User: What surface does this nanobody cover on its target, a DUF448 domain-containing protein from Actinomycetota?

Target: MDRPARIDFLAVIPVRTCIGCRRPAAKPDLVRLVWDTAAGAVRVDRRQVLPGRGCYLHPGCGAAVVKRRAVGRALRRVVDGEQVATLLAAEGLT

Starting nanobody: QVQLVESGGGLVQAGGSLRLSCAASGSIPRIFRRGWYRQAPGKQRELVAAITSSGTINYADSVKGRFTLSRDNAKNTVYLQMNSLKPEDTAVYYCNVLTVYPYWGQGTQVTVSS

This is the structural model for those sequences.
């Protein structure tokens, strides 16, 4: 008699939707972006620990995220689209 | 990489005026927004006035009509003219430059006595 597989392991892995491709993925496979209220700017939260509203993207979905202007919509904030594009490129997410 | 030098703060009577300056120097990448934030004791830092890359100037509602943001691109400097000052304007005022990342000055104290 085999021990049960870690089937309940799938139930504890949170899932988020990538704002670029609009597909769900396991949260650890995604990069989180947050609004930094003190700075009035978007911040990359690679450790997924910063407070506040966040959004998620696959590391390779940054170009789609920029084209769709998805970050401002997801964070419910007015963002500078060129600054966001430059940030995602600088962080290797495009 | 970006160095910000703030000046112009101080003590002033209510109804008075001050002019803050913030000069940016060093290796300056593209700037997407620059301006001023302030933080009063026990409060969160808040936007006062900023100019965006499109040239749009945004003011906090509490300062509209009293404060004017301007810039001198030849000197890489922004100015905040603060008129009709009130005790509630008392705060540390921070210069801010947003490139890829935000950069902050060390802050200059403005104190408005009644």

Expert: It covers the target's loop around Ala39 and a helix running from Glu82 to Glu91, mainly using CDR1 and CDR3. Numbering is sequential along each chain, without an antibody scheme. All structures and binding effects here are model predictions, so experiments might disagree.

User: Is Y101H an upgrade?

Expert: No, it is a large predicted downgrade. In CDR3, Tyr101 rests against the target's Leu87 and hydrogen-bonds to Glu91. Histidine hardly reaches either, suggesting it is too short as this loop currently sits. The starting design remains the parent, the best so far.

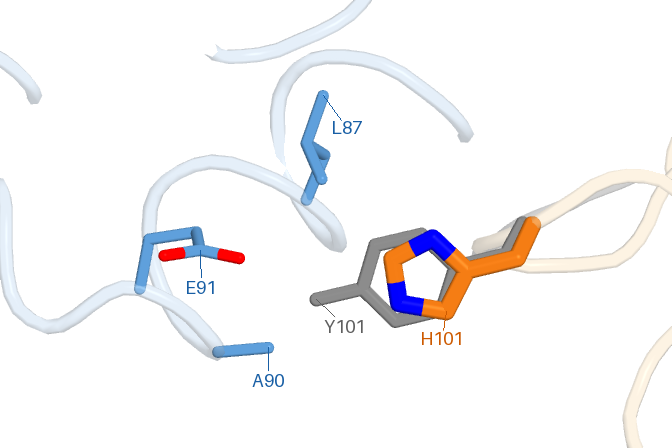
Y101H near the target's Leu87, Ala90 and Glu91, with the old side chain gray, the new one orange and target residues blue. Throughout, dashed lines are the polar contacts of just the one model drawn; the discussion ignores those that don't recur across predictions.

User: Does R30Y tend to improve or spoil binding?

Expert: It is predicted to spoil it badly. Arg30 in CDR1 forms a salt bridge with the target's Glu82, which tyrosine only grazes. Losing the positive charge is the likely cost.

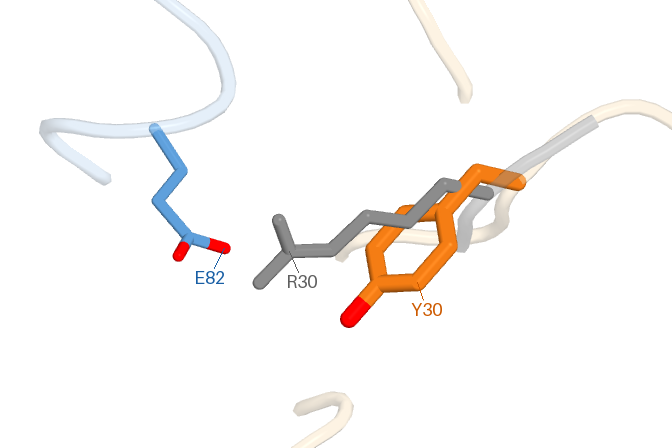
R30Y beside the target's Glu82.

User: Assess whether the F32Y, T56E, L98A mutant gains or loses affinity.

Expert: It is expected to lose a great deal. In the parent, Phe32 in CDR1 lies against the target's Glu82 and Gln83, Leu98 in CDR3 meets Ala41 and Gln83, and Thr56 in CDR2 has no stable contact. The mutant has no reliable placement, and no single substitution can be blamed.

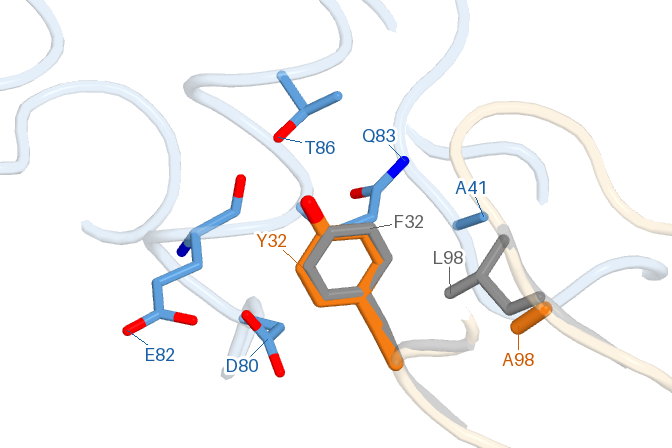
F32Y and L98A, overlaid on the parent's pose, near the target's Ala41, Glu82 and Gln83.

User: Is F32K with T99K and Y101P a gain-of-affinity combination?

Expert: No, predicted affinity falls sharply, and the binding arrangement becomes uncertain. Two aromatic rings that lean on the target's helix disappear, while Thr99 in CDR3, which only brushes the target's Gln83, gains a charge. Proline could also distort the loop.

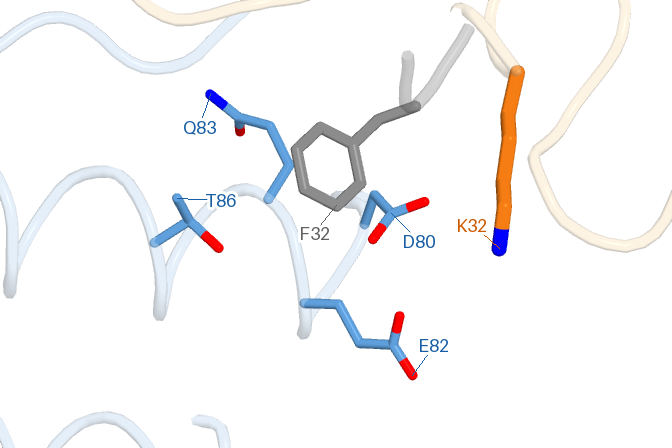
F32K, overlaid on the parent's pose, near the target's Glu82, Gln83 and Thr86.

User: Predict the effect of R33Y on complex formation.

Expert: It is predicted to be strongly disfavored. Arg33 in CDR1 hydrogen-bonds to the backbone of the target's Ala39 and Gly40, and the mutant finds no dependable fit. A rigid ring probably cannot replace arginine's flexible reach and multiple hydrogen-bond donors.

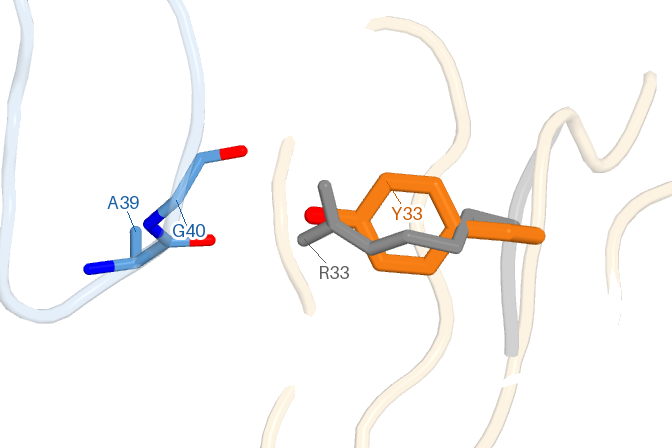
R33Y, overlaid on the parent's pose, beside the target's Ala39 and Gly40.

User: Are F32S, R33K and T99S together an upgrade?

Expert: No, they are a steep predicted downgrade, with no convincing complex. The binder loses the Phe32 ring, has a shorter side chain with fewer donors at 33, and drops a methyl at 99. Their separate costs are unknown.

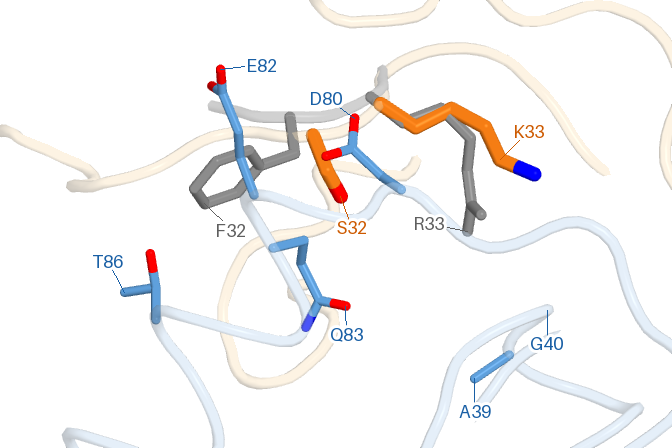
F32S and R33K, overlaid on the parent's pose, near the target's Ala39, Gly40, Glu82 and Gln83.

User: Would V100A improve or spoil binding?

Expert: It is predicted to improve it, so this mutant becomes the parent. Like valine, Ala100 in CDR3 makes a backbone hydrogen bond to the target's Gln83 and touches Thr86 and Leu87. These unchanged contacts don't explain the gain, though a smaller side chain may settle more easily against the helix.

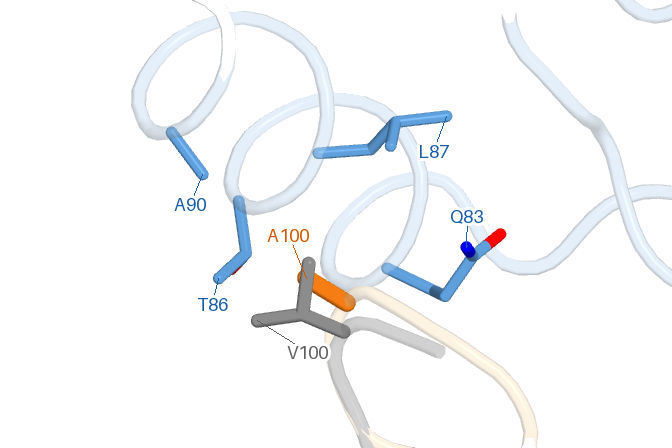
V100A beside the target's Gln83, Thr86 and Leu87.

User: Assess whether the R30K, Y101H, P102Y mutant gains or loses affinity.

Expert: It is expected to gain, and all three substitutions carry forward. Lys30 keeps the salt bridge to the target's Glu82. His101 gives up tyrosine's contact with the target's Ala90 but now holds Leu87 and Glu91, so its earlier cost appears to depend on context. In CDR3, Pro102 met only the target's Ala39, whereas Tyr102 spreads across Asp36, Ala39, Ala41 and Arg43 and hydrogen-bonds to Asp36.

Elsewhere, the binder's Tyr37 reaches the target's Ala39, and Thr99 gains a backbone hydrogen bond to Gln83. The binder's Leu98 and Ala100 let go of Ala41 and Leu87, respectively. The broader coverage by Tyr102 is a plausible contributor, but its share isn't isolated.

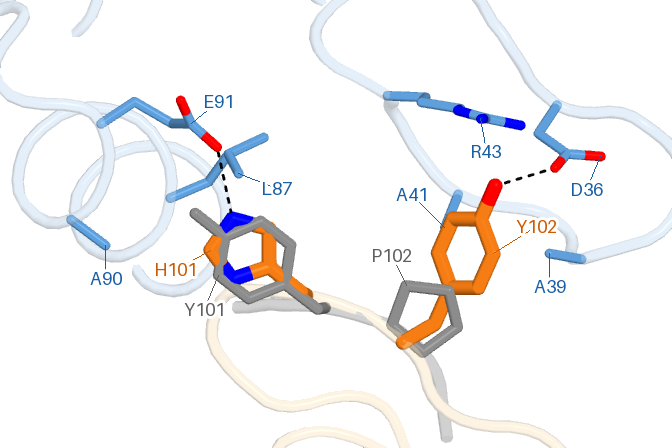
P102Y and Y101H near the target's Asp36, Ala41, Arg43, Leu87 and Glu91.

User: Is S53K a gain-of-affinity substitution?

Expert: No, predicted affinity is about the same, and the parent keeps serine. Ser53 in CDR2 has no lasting contact, while lysine forms salt bridges with the target's Asp80 and Glu82. The cost of stripping water from those charges may cancel the benefit.

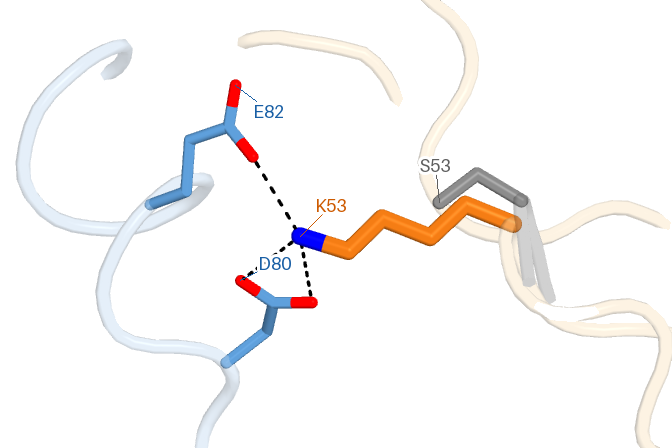
S53K beside the target's Asp80 and Glu82.

User: Predict how Y102R affects complex formation.

Expert: It is predicted to be heavily disfavored, with no trustworthy docking. Arginine could in principle pair with the target's Asp36, but it lacks the ring that covers Ala39 and Ala41 and may be repelled by the target's Arg43.

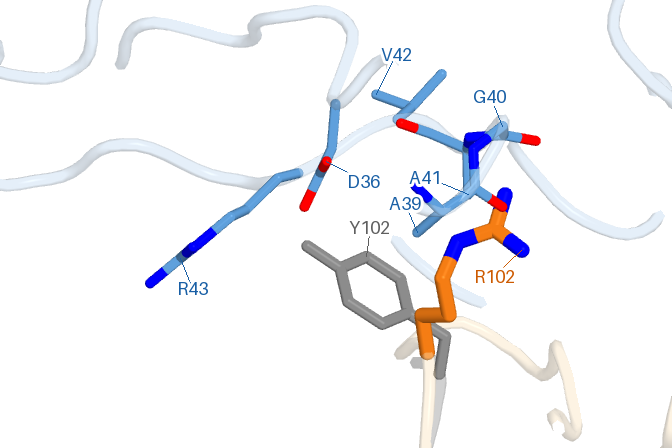
Y102R, overlaid on the parent's pose, near the target's Asp36, Ala39, Ala41 and Arg43.

User: Is R33K with L98H and Y102F an upgrade?

Expert: No, it is a major predicted downgrade, and the mutant's placement is unresolved. It alters the binder's hydrogen-bond donor to the target's loop, puts a polar ring where leucine meets the target's Gln83, and removes the hydroxyl suited to Asp36. Any of these could matter.

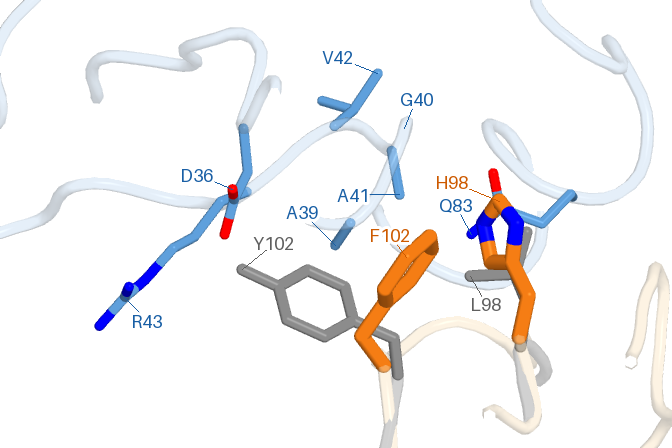
Y102F and L98H, overlaid on the parent's pose, near the target's Asp36, Ala41, Arg43 and Gln83.

User: Does L98H alone improve or spoil binding?

Expert: It is predicted to spoil it severely. Leu98 nestles against the target's Gln83, and a flat, polar histidine presumably fits that space poorly, since no reliable complex emerges. This could account for the previous result by itself, leaving R33K and Y102F unjudged.

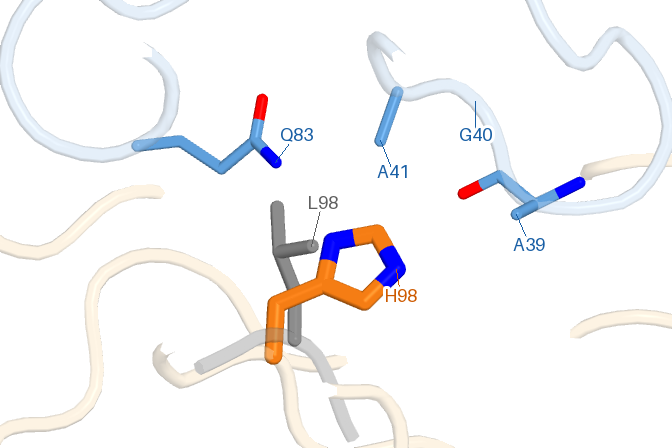
L98H near the target's Ala39, Ala41 and Gln83.

User: Assess whether the F32W, L98A, Y102L mutant gains or loses affinity.

Expert: It is expected to lose heavily, with no settled binding arrangement. Phe32, which now also touches the target's Thr86, grows bulkier, Leu98 shrinks, and Tyr102 loses its ring and hydroxyl. Both crowding and lost packing are possible.

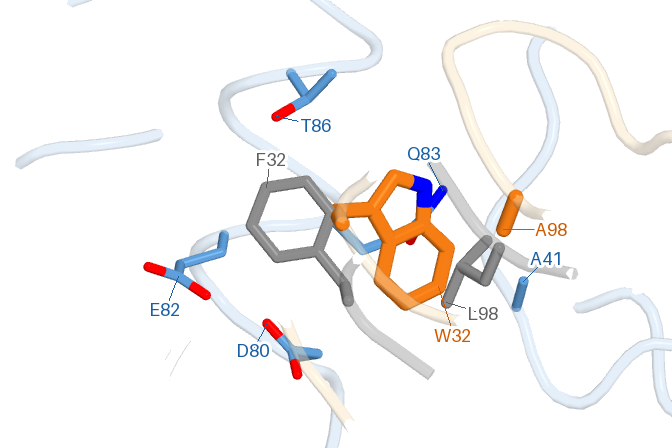
F32W and L98A near the target's Ala41, Glu82, Gln83 and Thr86.

User: Is R33F a gain-of-affinity substitution?

Expert: No, predicted affinity drops steeply, and the nanobody cannot be placed with confidence. Phenylalanine's ring has no donor to replace arginine's hydrogen bonds to the target's Ala39 and Gly40. Together with R33Y, this suggests the site suits a long donor better than an aromatic ring.

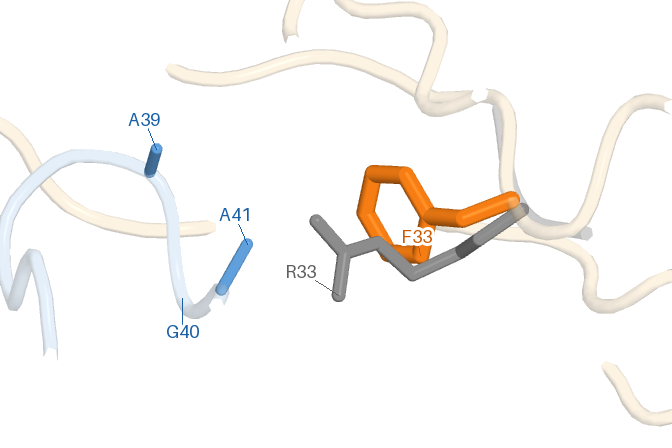
R33F, overlaid on the parent's pose, beside the target's Ala39, Gly40 and Ala41.

User: Predict what N96Q does to complex formation.

Expert: It is predicted to be favored, and this mutant is the new parent. Asn96, at the base of CDR3, scarcely meets the target's Ala39. Glutamine is one methylene longer, apparently enough to hydrogen-bond to that residue's backbone. The binder's Lys30 also adds packing against the target's Glu82, and framework Tyr37 takes over contact with the target's Ala38 from Trp104.

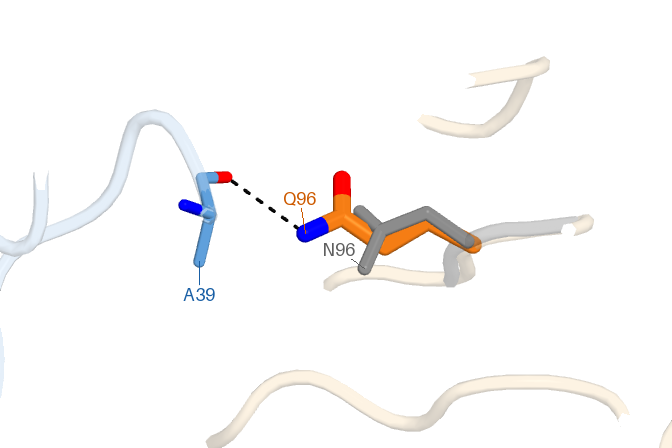
N96Q beside the target's Ala39.

User: Is A100L an upgrade?

Expert: No, it is a large predicted downgrade. Leucine still touches the target's Thr86 and adds Leu87, while the binder's Leu98 regains Ala41. However, the backbone hydrogen bonds from binder positions 99 and 100 to the target's Gln83 vanish, as do the new Lys30 and Tyr37 packing contacts. The extra bulk probably props the loop away from the helix, consistent with alanine outdoing valine.

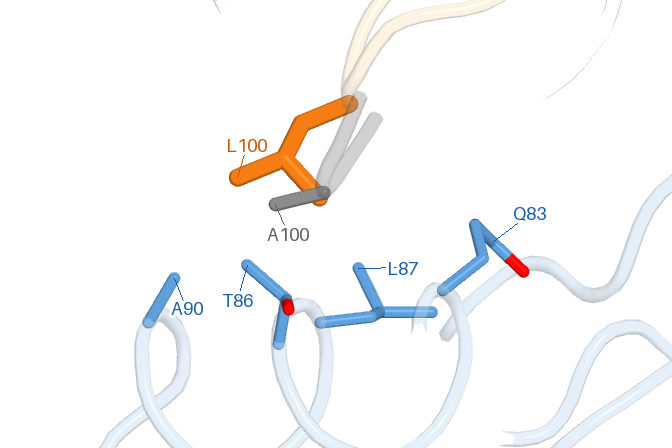
A100L beside the target's Gln83, Thr86 and Leu87.

User: Would F32S, S53T and L98A together improve or spoil binding?

Expert: They are predicted to spoil it badly, leaving no credible complex. Phe32 and Leu98 both lean on the target's Gln83, so shrinking them may hollow out the interface. Ser53 has no steady contact to lose, though its substitution isn't tested separately.

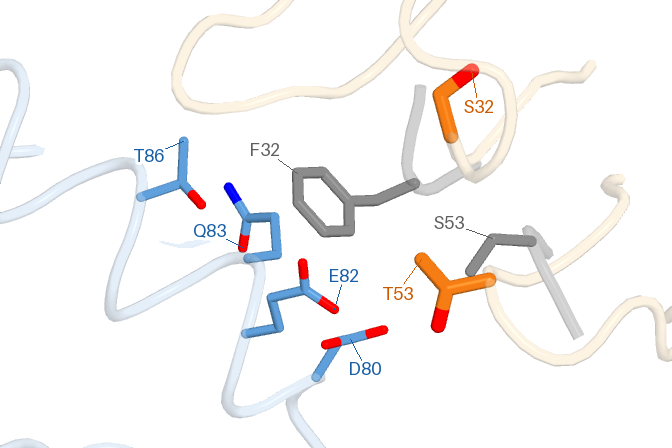
S53T and F32S, overlaid on the parent's pose, near the target's Asp80, Glu82, Gln83 and Thr86.

User: Which design is best overall, and what does this target want?

Expert: The best carries R30K, N96Q, V100A, Y101H and P102Y. It is predicted to bind far better than the start, with a confidently modelled interface.

Final nanobody: QVQLVESGGGLVQAGGSLRLSCAASGSIPKIFRRGWYRQAPGKQRELVAAITSSGTINYADSVKGRFTLSRDNAKNTVYLQMNSLKPEDTAVYYCQVLTAHYYWGQGTQVTVSS

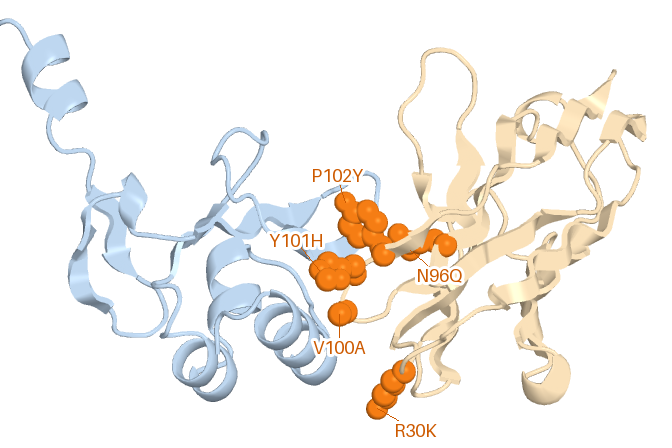
The whole final complex, with the target pale blue, the binder pale orange and side chains that differ from the start as orange spheres.

Along the target's helix, the predictions favor a positive charge at binder position 30 for Glu82, leucine at 98 against Gln83, and a small residue at 100, where the CDR3 backbone bonds to Gln83. Position 101 suits a ring that touches Leu87 and hydrogen-bonds to Glu91, with histidine doing so only alongside other substitutions. Phe32 looks worth keeping, although it is never changed alone.

At the target's loop and neighboring strands, they favor long hydrogen-bond donors, the binder's Arg33 and Gln96, aimed at the backbone around Ala39. The binder's Tyr102 covers the patch from Asp36 to Arg43, with framework Tyr37 and Trp104 also resting on Ala39.

The predictions argue against aromatic rings at binder position 33, tyrosine at 30, histidine at 98, bulk at 100 and arginine at 102. Extra salt bridges from position 53 bring no clear predicted benefit.